Target, a thioesterase superfamily protein from Anaeromyxobacter: MAFRIRQPVRHPDVDRAGIVYFPRFYDFFHRALEDFFTAEVGIPFWDLGDQLKVALPVVRIETDFEKPLQHGDAVTIQLTTLHIGAHSISIRYDVFRPNEADAAASSTIVLCCIEVPAWKKAPIPPEIRAAFEKHRV

Starting design, an antibody Fv: VH: QVQLVQSGAEVKKPGASVKVSCKASGYTFTDYYIHWVRQAPGQGLEWMGYINPLNRVAKYNEKFRGKATMTSDTSASTAYMELSSLRSDDTAVYYCARSEQAFEPFDYWGQGTTVTVSS VL: DIVMTQSPSTLSASVGDRVTITCKASQDVYGFLAWYQQKPGKAPKLLISDTTKLQSGVPSRFSGSGSGTEFTLTISSLQPDDFATYFCQQSNNGTSTFGQGTKLEIK

Computed backbone of the complex, before any changes:
Amino acid sequence: MAFRIRQPVRHPDVDRAGIVYFPRFYDFFHRALEDFFTAEVGIPFWDLGDQLKVALPVVRIETDFEKPLQHGDAVTIQLTTLHIGAHSISIRYDVFRPNEADAAASSTIVLCCIEVPAWKKAPIPPEIRAAFEKHRV
Amino acid sequence: QVQLVQSGAEVKKPGASVKVSCKASGYTFTDYYIHWVRQAPGQGLEWMGYINPLNRVAKYNEKFRGKATMTSDTSASTAYMELSSLRSDDTAVYYCARSEQAFEPFDYWGQGTTVTVSS
Amino acid sequence: DIVMTQSPSTLSASVGDRVTITCKASQDVYGFLAWYQQKPGKAPKLLISDTTKLQSGVPSRFSGSGSGTEFTLTISSLQPDDFATYFCQQSNNGTSTFGQGTKLEIK
Repeated sequence: MAFRIRQPVRHPDVDRAGIVYFPRFYDFFHRALEDFFTAEVGIPFWDLGDQLKVALPVVRIETDFEKPLQHGDAVTIQLTTLHIGAHSISIRYDVFRPNEADAAASSTIVLCCIEVPAWKKAPIPPEIRAAFEKHRV
Repeated sequence: QVQLVQSGAEVKKPGASVKVSCKASGYTFTDYYIHWVRQAPGQGLEWMGYINPLNRVAKYNEKFRGKATMTSDTSASTAYMELSSLRSDDTAVYYCARSEQAFEPFDYWGQGTTVTVSS
Repeated sequence: DIVMTQSPSTLSASVGDRVTITCKASQDVYGFLAWYQQKPGKAPKLLISDTTKLQSGVPSRFSGSGSGTEFTLTISSLQPDDFATYFCQQSNNGTSTFGQGTKLEIK
């Protein structure tokens, strides 16, 4: 199953032609990840270090841009889990313009689970694993 | 087949509390959110909040914060909603309903539980 | 909070009529708009999700349309089973708001 969230495209996100600057997509993806943690994991992303003694740094990003995004309607961000290993999570993000079936952008982002403060690989905590397993393709 | 079966009607005096149950069957309980919706006599539908059984974290409509408590028991495939400090204007039908995501519509509903609060 | 306003509050119509019910949101809901049917003494039944997506088992005479803040439920040819109360629902940003309802009565 896919996790879905809506992101409004605001005036600061666009250039003079009303087209979203490409770096803003990664802010959209990160906000979707934060919402995923709050809703599906039940631990806010910002509290992972305090509650679970882990961090999830990004170690790889691959993105395809197919269509521009414009100021107006919000976009839908879909999050699915492509792979979950002992220490890593591969996440697929798909961005849809309103009422469109084909993605405007797609990204694969890989997170690595690190214990803190030691900064070494750690097993993915059960709370996090359960949420990402629910959304596996 | 998906079913949500709620506990029976309750008659309470003001100041009491009530706990309504919603037993789920026919699907994986932790894959879906359980929402609570009230409908006062002759009135429309009012969303009260949800529980996510996967993590047992609830989100409340601010109107019902401190009034309603939503919990779940995975081993029983059951969600609960407790109302405290009941008043006569809490008289309503209370529905449970499920959704795949927190912001998706409710595809299956319980039959409703009538709670009557009278002095 | 997003306020959902339905119009009309009550609609009288005959079998075979084409009817429309309008739902207006106080702010953009980005197409995350659903329609429900409720008969007296029964739980609501989901008809349409995501503005236009007909639920399994719902007759094709029901259709949804709209965007932004304004949405419409259309019944192309009323049947006796369609006399009920209809609610719209938005669920943007993880909270849910229902319209006040539209009662569809037999003329």

The site spans the target's N-terminus and the strand running to Pro8, a neighbouring strand at Ala74, a helix end from Ala39 to Gly42, and another helix carrying Ala131 and Lys134. Heavy-chain CDR-H1 and CDR-H2 meet the helices, while CDR-H3 and light-chain CDR-L1 lie against the strands. Residues are numbered sequentially along each chain, not by an antibody scheme. All structures and binding outcomes here are computed predictions, with no experimental measurement behind them.

The first candidate carries light-chain p.Asp28Gly/p.Asn92Tyr. Asp28 in CDR-L1 has no consistent contact, and Asn92 in CDR-L3 only grazes target Arg6. Predicted binding is about the same, so the starting design stays. Gly28 is also out of contact and Tyr92 just brushes target Pro8, suggesting that both positions are peripheral.

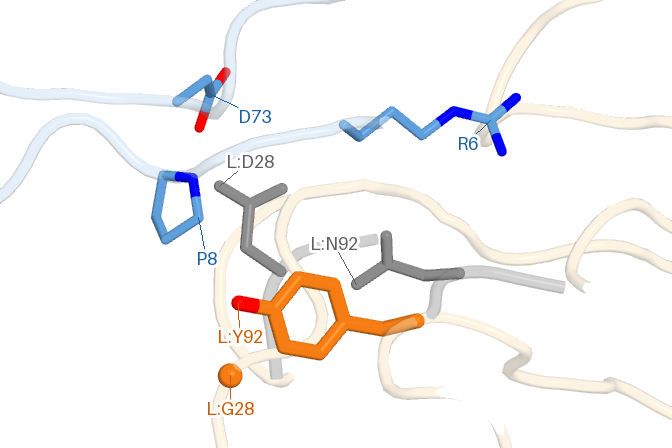
Light-chain p.Asp28Gly/p.Asn92Tyr, with old side chains in gray, new in orange, and target Arg6, Pro8 and Asp73 in blue. These views use one predicted model apiece and draw its polar contacts as dashes; the discussion ignores those that don't recur across predictions.

Next comes heavy-chain p.Asn55Ile / light-chain p.Ser91Asn. Asn55 in CDR-H2 hydrogen-bonds to the backbone of target Ala39 and Glu40 and rests against Val41 and Gly42, while Ser91 in CDR-L3 skims target Arg6. The pair is predicted to impair binding severely, and no reliable complex emerges. Isoleucine's side chain cannot hydrogen-bond to the helix end, a plausible cause, although the light-chain mutation may contribute.

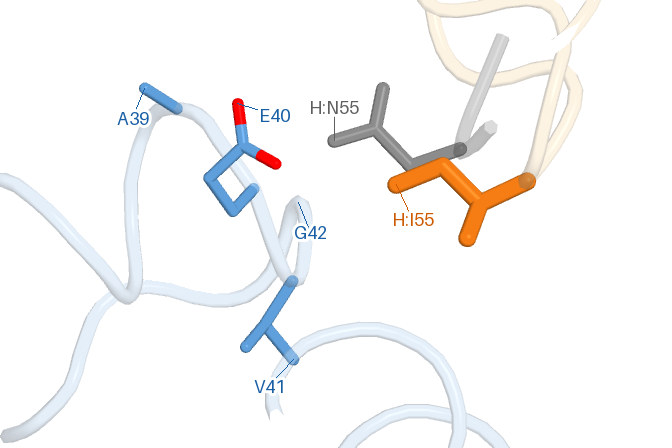
Heavy-chain p.Asn55Ile beside target Ala39, Glu40, Val41 and Gly42.

Heavy-chain p.Leu54Asn / light-chain p.Tyr30Trp alters Leu54 in CDR-H2, which leans on target Ala131, and Tyr30 in CDR-L1, which covers target Pro8 and Ala74. This candidate is a far poorer predicted binder, with an uncertain placement. A polar amide may suit the alanine surface badly, or the larger indole may not fit by the proline; the two effects cannot be separated.

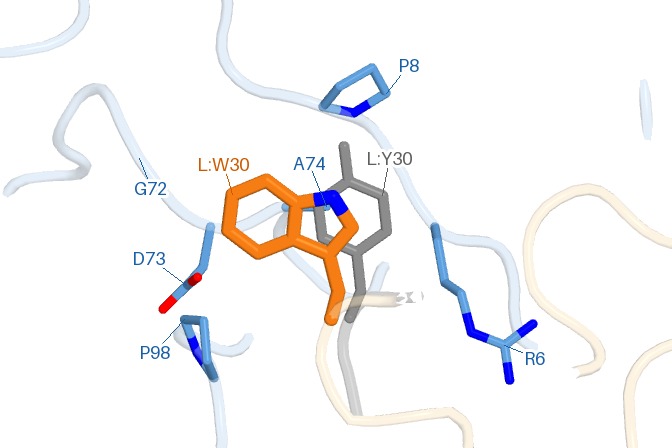
Light-chain p.Tyr30Trp laid onto the earlier design's pose, near target Arg6, Pro8 and Ala74.

Light-chain p.Phe32Trp enlarges a CDR-L1 ring that lies against target Arg6. Predicted binding is stronger, and this becomes the best design so far. Trp32 keeps the same partner, and its broader, electron-rich ring probably offers the arginine a better surface for packing and cation–π attraction.

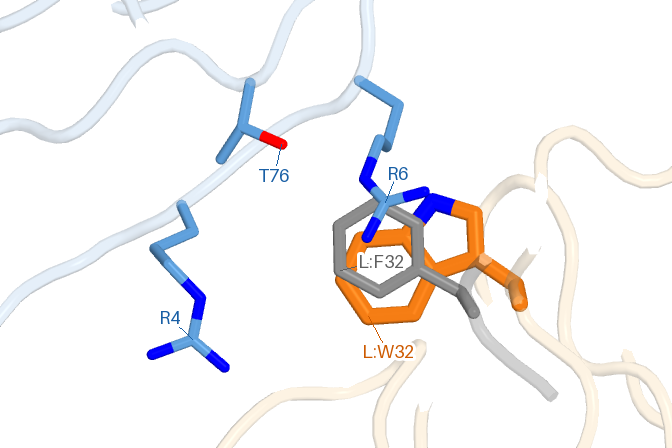
Light-chain p.Phe32Trp with target Arg4, Arg6 and Thr76.

On that background comes heavy-chain p.Asp31Tyr/p.Asn52Arg. Asp31 in CDR-H1 touches target Met1 and hydrogen-bonds through its own backbone to target Lys134. Asn52 in CDR-H2 hydrogen-bonds to target Glu40 and the backbone of Ala39. Predicted binding is much weaker, and the contacts cannot be read with confidence. Arginine may be too long to replace the asparagine's close bonds, despite the nearby negative charge, though tyrosine's bulk could also matter.

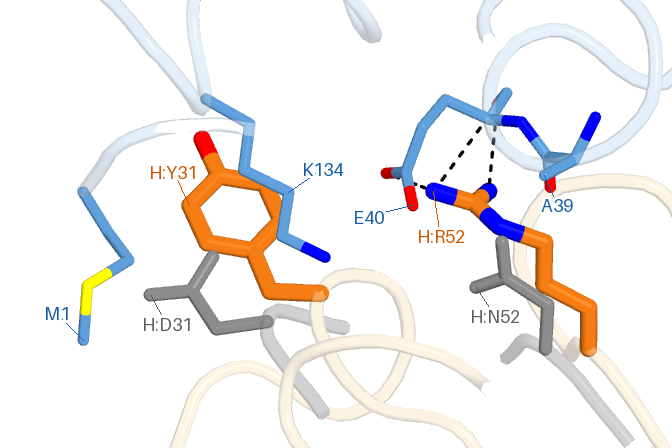
Heavy-chain p.Asp31Tyr/p.Asn52Arg with target Met1, Ala39, Glu40 and Lys134.

Heavy-chain p.Gln101Trp replaces a CDR-H3 residue that hydrogen-bonds to the backbone of target Ala2 and Arg4 and sits against Phe3. The mutation is predicted to impair binding greatly, leaving no trustworthy pose. A rigid indole likely cannot reproduce the amide's bonds to the target backbone and may crowd it.

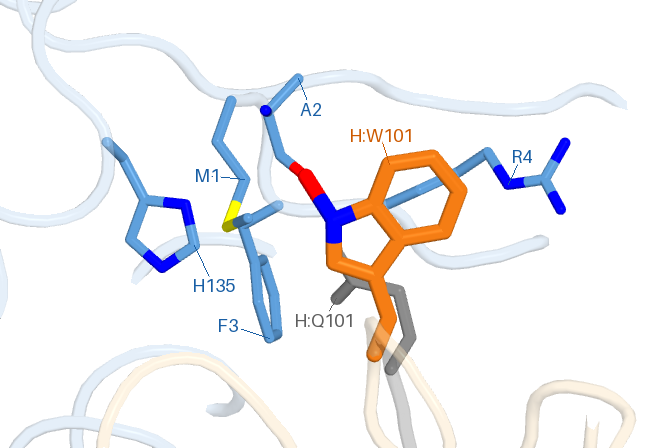
Heavy-chain p.Gln101Trp beside target Ala2, Phe3 and Arg4.

Heavy-chain p.Asn52Tyr/p.Gln101Arg revisits the amides bonded to the target's helix end and N-terminal backbone, respectively. The result is a much poorer predicted binder with no well-defined complex. Both replacements are larger and bond with different geometry, so either could be responsible.

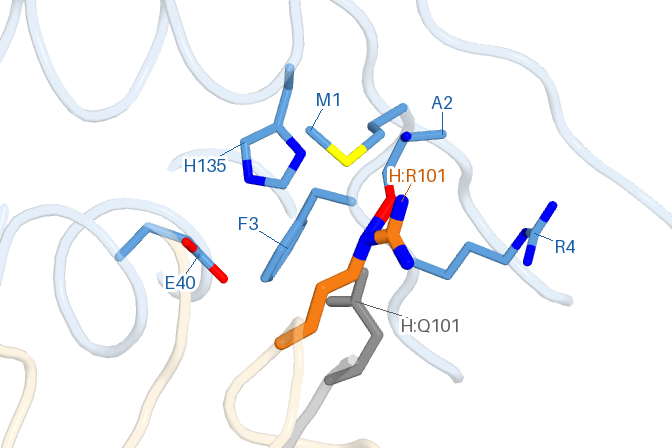
Heavy-chain p.Gln101Arg with target Ala2, Phe3, Arg4 and Glu40.

In heavy-chain p.Asp31His / light-chain p.Asp50Trp, Asp31 is the contact to target Met1 and Lys134, and Asp50 in CDR-L2 forms a salt bridge with target Arg6. Predicted binding is essentially unchanged, and neither mutation is kept. His31 retains the backbone bond and lies against Lys134, Trp50 rests on Arg6, and heavy-chain Asn52 loses its bond to target Glu40. New packing may roughly offset the lost polar contacts.

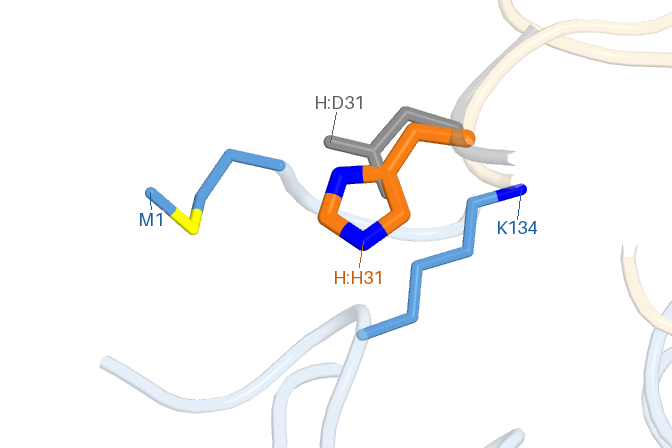
Heavy-chain p.Asp31His with target Met1 and Lys134.

Heavy-chain p.Ala102Pro / light-chain p.Asn93Arg changes residues in CDR-H3 and CDR-L3 that have no lasting contact with the target. The pair is predicted to improve binding, and both join light-chain Trp32 in the best design so far. Pro102 only grazes target Ala39 and Arg93 has no steady partner, so contacts do not explain the gain. Proline might stiffen CDR-H3 in a useful shape, but neither mutation is tested alone.

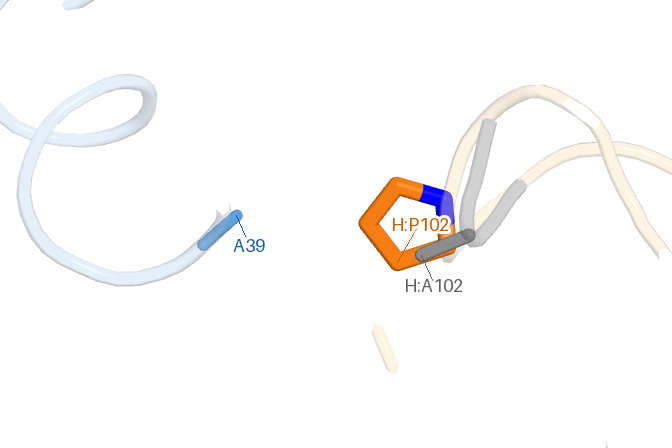
Heavy-chain p.Ala102Pro near target Ala39.

Heavy-chain p.Asn55Thr / light-chain p.Asp50Trp replaces the amide bonded to the backbone of target Ala39 and Glu40, along with the acid paired with target Arg6. Predicted binding is far weaker, and the Fv has no dependable placement. Since Trp50 is tolerated in an earlier pairing, the shorter, branched threonine is the likelier cause.

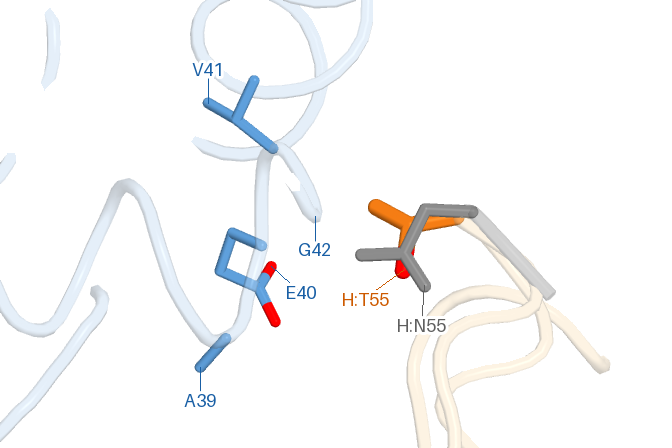
Heavy-chain p.Asn55Thr laid onto the earlier design's pose, with target Ala39 to Gly42.

Heavy-chain p.Phe103Trp enlarges a CDR-H3 ring that, in the best design so far, only brushes target Arg6. This is a comparable predicted binder, so Phe103 stays. Trp103 lies across target Phe3, Arg4 and Ile5 and hydrogen-bonds to the Arg4 backbone, and light-chain Tyr30 gains a backbone bond to target Arg6. However, heavy-chain Gln101 lets go of target Arg4, and heavy-chain Asn52 loses its bond to target Glu40. The gains and losses appear to cancel.

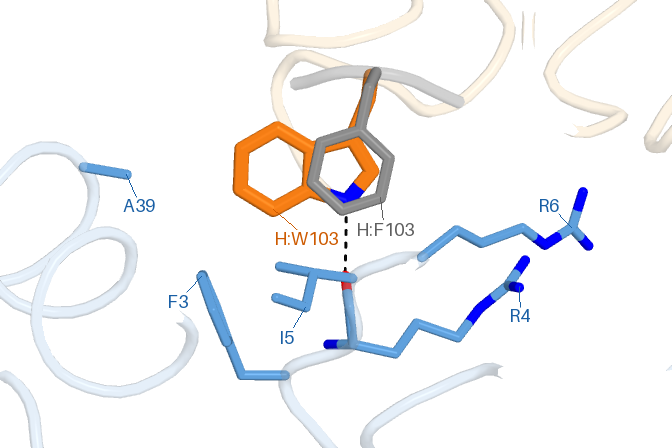
Heavy-chain p.Phe103Trp with target Phe3, Arg4, Ile5 and Arg6.

Heavy-chain p.Asn55Asp/p.Phe103Gly changes the amide at the target's helix end and removes the ring near target Arg6. Together they are predicted to impair binding sharply, with no clear pose. Aspartate matches asparagine's shape but cannot donate hydrogen bonds to backbone carbonyls, which may explain the drop. Glycine may also loosen CDR-H3.

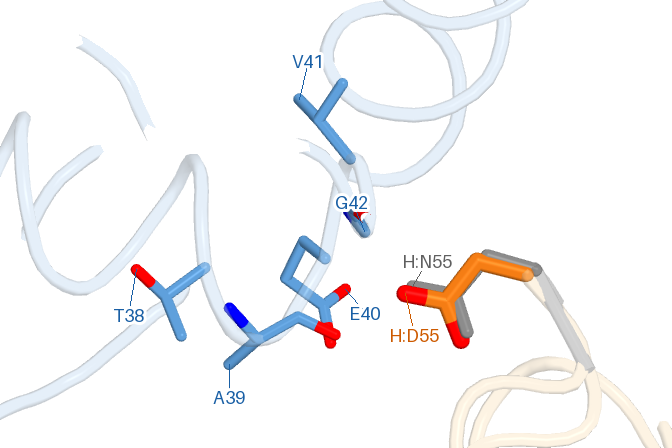
Heavy-chain p.Asn55Asp laid onto the earlier design's pose, with target Thr38 to Gly42.

Heavy-chain p.Tyr32Asn/p.Leu54Val shrinks the CDR-H1 ring touching target Met1 and the leucine touching target Ala131. This candidate is a far poorer predicted binder, and its interface is unresolved. The smaller side chains may fall short of these nonpolar partners, though their separate shares are unknown.

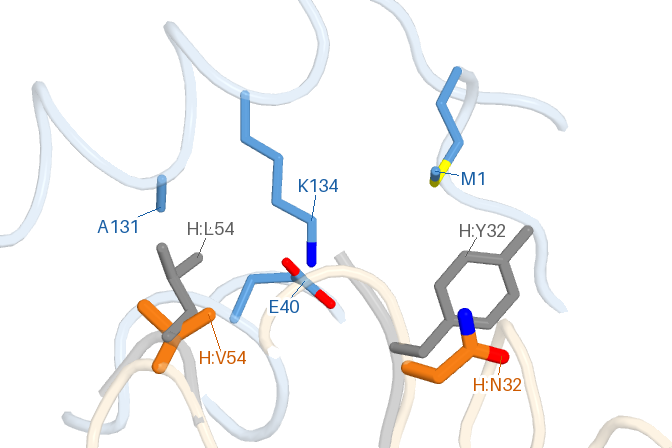
Heavy-chain p.Tyr32Asn/p.Leu54Val with target Met1, Glu40, Ala131 and Lys134.

Heavy-chain p.Asn55Thr now appears alone, at the residue contacting target Ala39 to Gly42. Predicted binding is much weaker, again without a reliable complex. This mutation is therefore enough by itself, and the isoleucine, aspartate and threonine candidates all fit the inference that the helix end needs a hydrogen-bond donor with asparagine's reach.

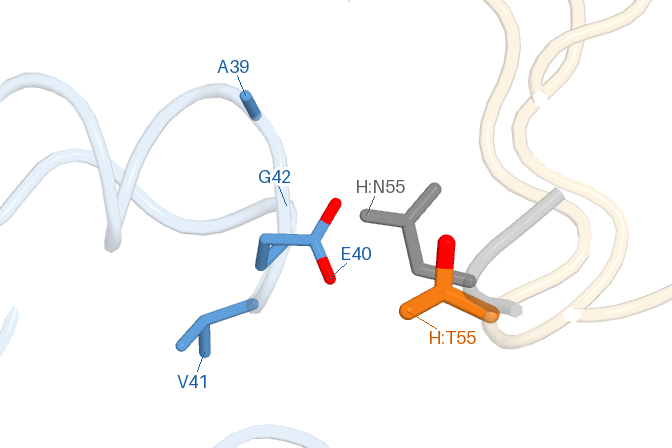
Heavy-chain p.Asn55Thr beside target Ala39, Glu40, Val41 and Gly42.

Heavy-chain p.Asp31Asn/p.Gln101Asn neutralizes the residue against target Met1 and Lys134, and shortens the amide that bonds to the backbone of target Ala2 and Arg4 and lies against Phe3 and Arg4. The pair is predicted to improve binding and is carried forward. Asn31 keeps the same contacts, while Asn101 retains only the bond to the Arg4 backbone. No added contact explains the gain; the removed charge or a less flexible amide could be responsible.

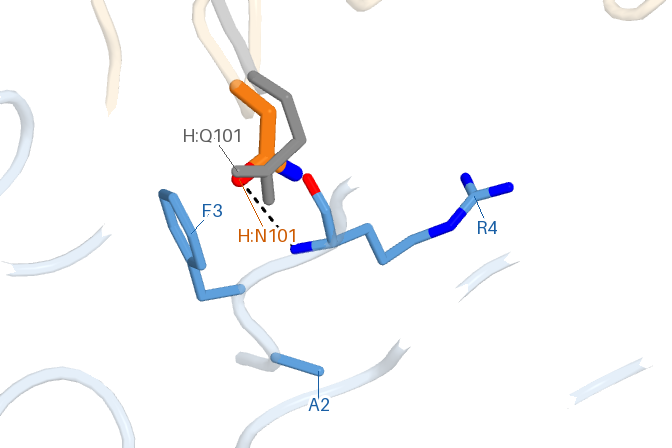
Heavy-chain p.Gln101Asn with target Ala2, Phe3 and Arg4.

Heavy-chain p.Val57Tyr / light-chain p.Thr95Leu changes a CDR-H2 valine resting on target Gly42 and a CDR-L3 threonine with no regular contact. Predicted binding is far weaker. Tyr57 merely skims target Thr38, and heavy-chain Asn52 loses its bond to target Glu40. That bond also disappears in candidates with unchanged predicted binding, so lost packing at Gly42 or an indirect effect of Leu95 seems more likely.

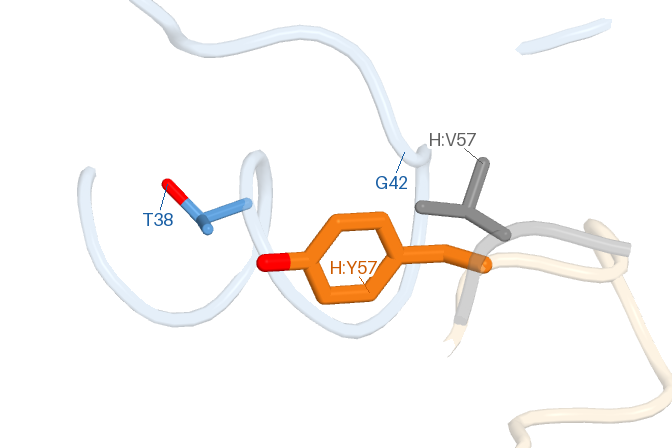
Heavy-chain p.Val57Tyr with target Thr38 and Gly42.

The best design overall combines heavy-chain p.Asp31Asn/p.Gln101Asn/p.Ala102Pro with light-chain p.Phe32Trp/p.Asn93Arg. It is a far better predicted binder than the start, with a confidently modelled interface in which light-chain Arg93 now forms a salt bridge with target Asp35.

Final design: VH: QVQLVQSGAEVKKPGASVKVSCKASGYTFTNYYIHWVRQAPGQGLEWMGYINPLNRVAKYNEKFRGKATMTSDTSASTAYMELSSLRSDDTAVYYCARSENPFEPFDYWGQGTTVTVSS VL: DIVMTQSPSTLSASVGDRVTITCKASQDVYGWLAWYQQKPGKAPKLLISDTTKLQSGVPSRFSGSGSGTEFTLTISSLQPDDFATYFCQQSNRGTSTFGQGTKLEIK

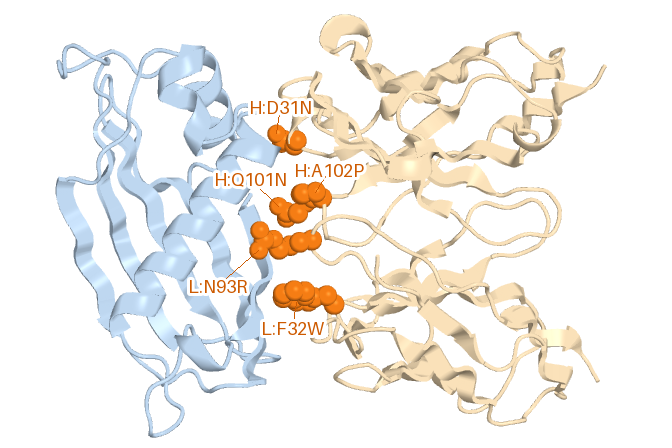
The whole final complex, with the target pale blue, the binder pale orange, and side chains that differ from the start as orange spheres.

The predictions favor compact amides facing the target's backbone: heavy-chain Asn52 and Asn55 at Ala39 and Glu40, supported by heavy-chain Tyr33, and asparagine or glutamine at heavy-chain position 101 beside target Arg4. Around these, they favor keeping the packing of heavy-chain Tyr32, Leu54 and Val57 and light-chain Tyr30, though that evidence comes from paired mutations. Target Arg6 is best met by light-chain Trp32, with light-chain Asp50 alongside, and target Arg4 by heavy-chain Glu104 and an aromatic ring at heavy-chain position 103. Heavy-chain Asn31 and Pro102 and light-chain Arg93 are worth retaining, although their individual effects are unknown. The predictions argue most clearly against replacing heavy-chain Asn55 or putting bulk at heavy-chain position 101, and more tentatively against large side chains at heavy-chain positions 52 and 57.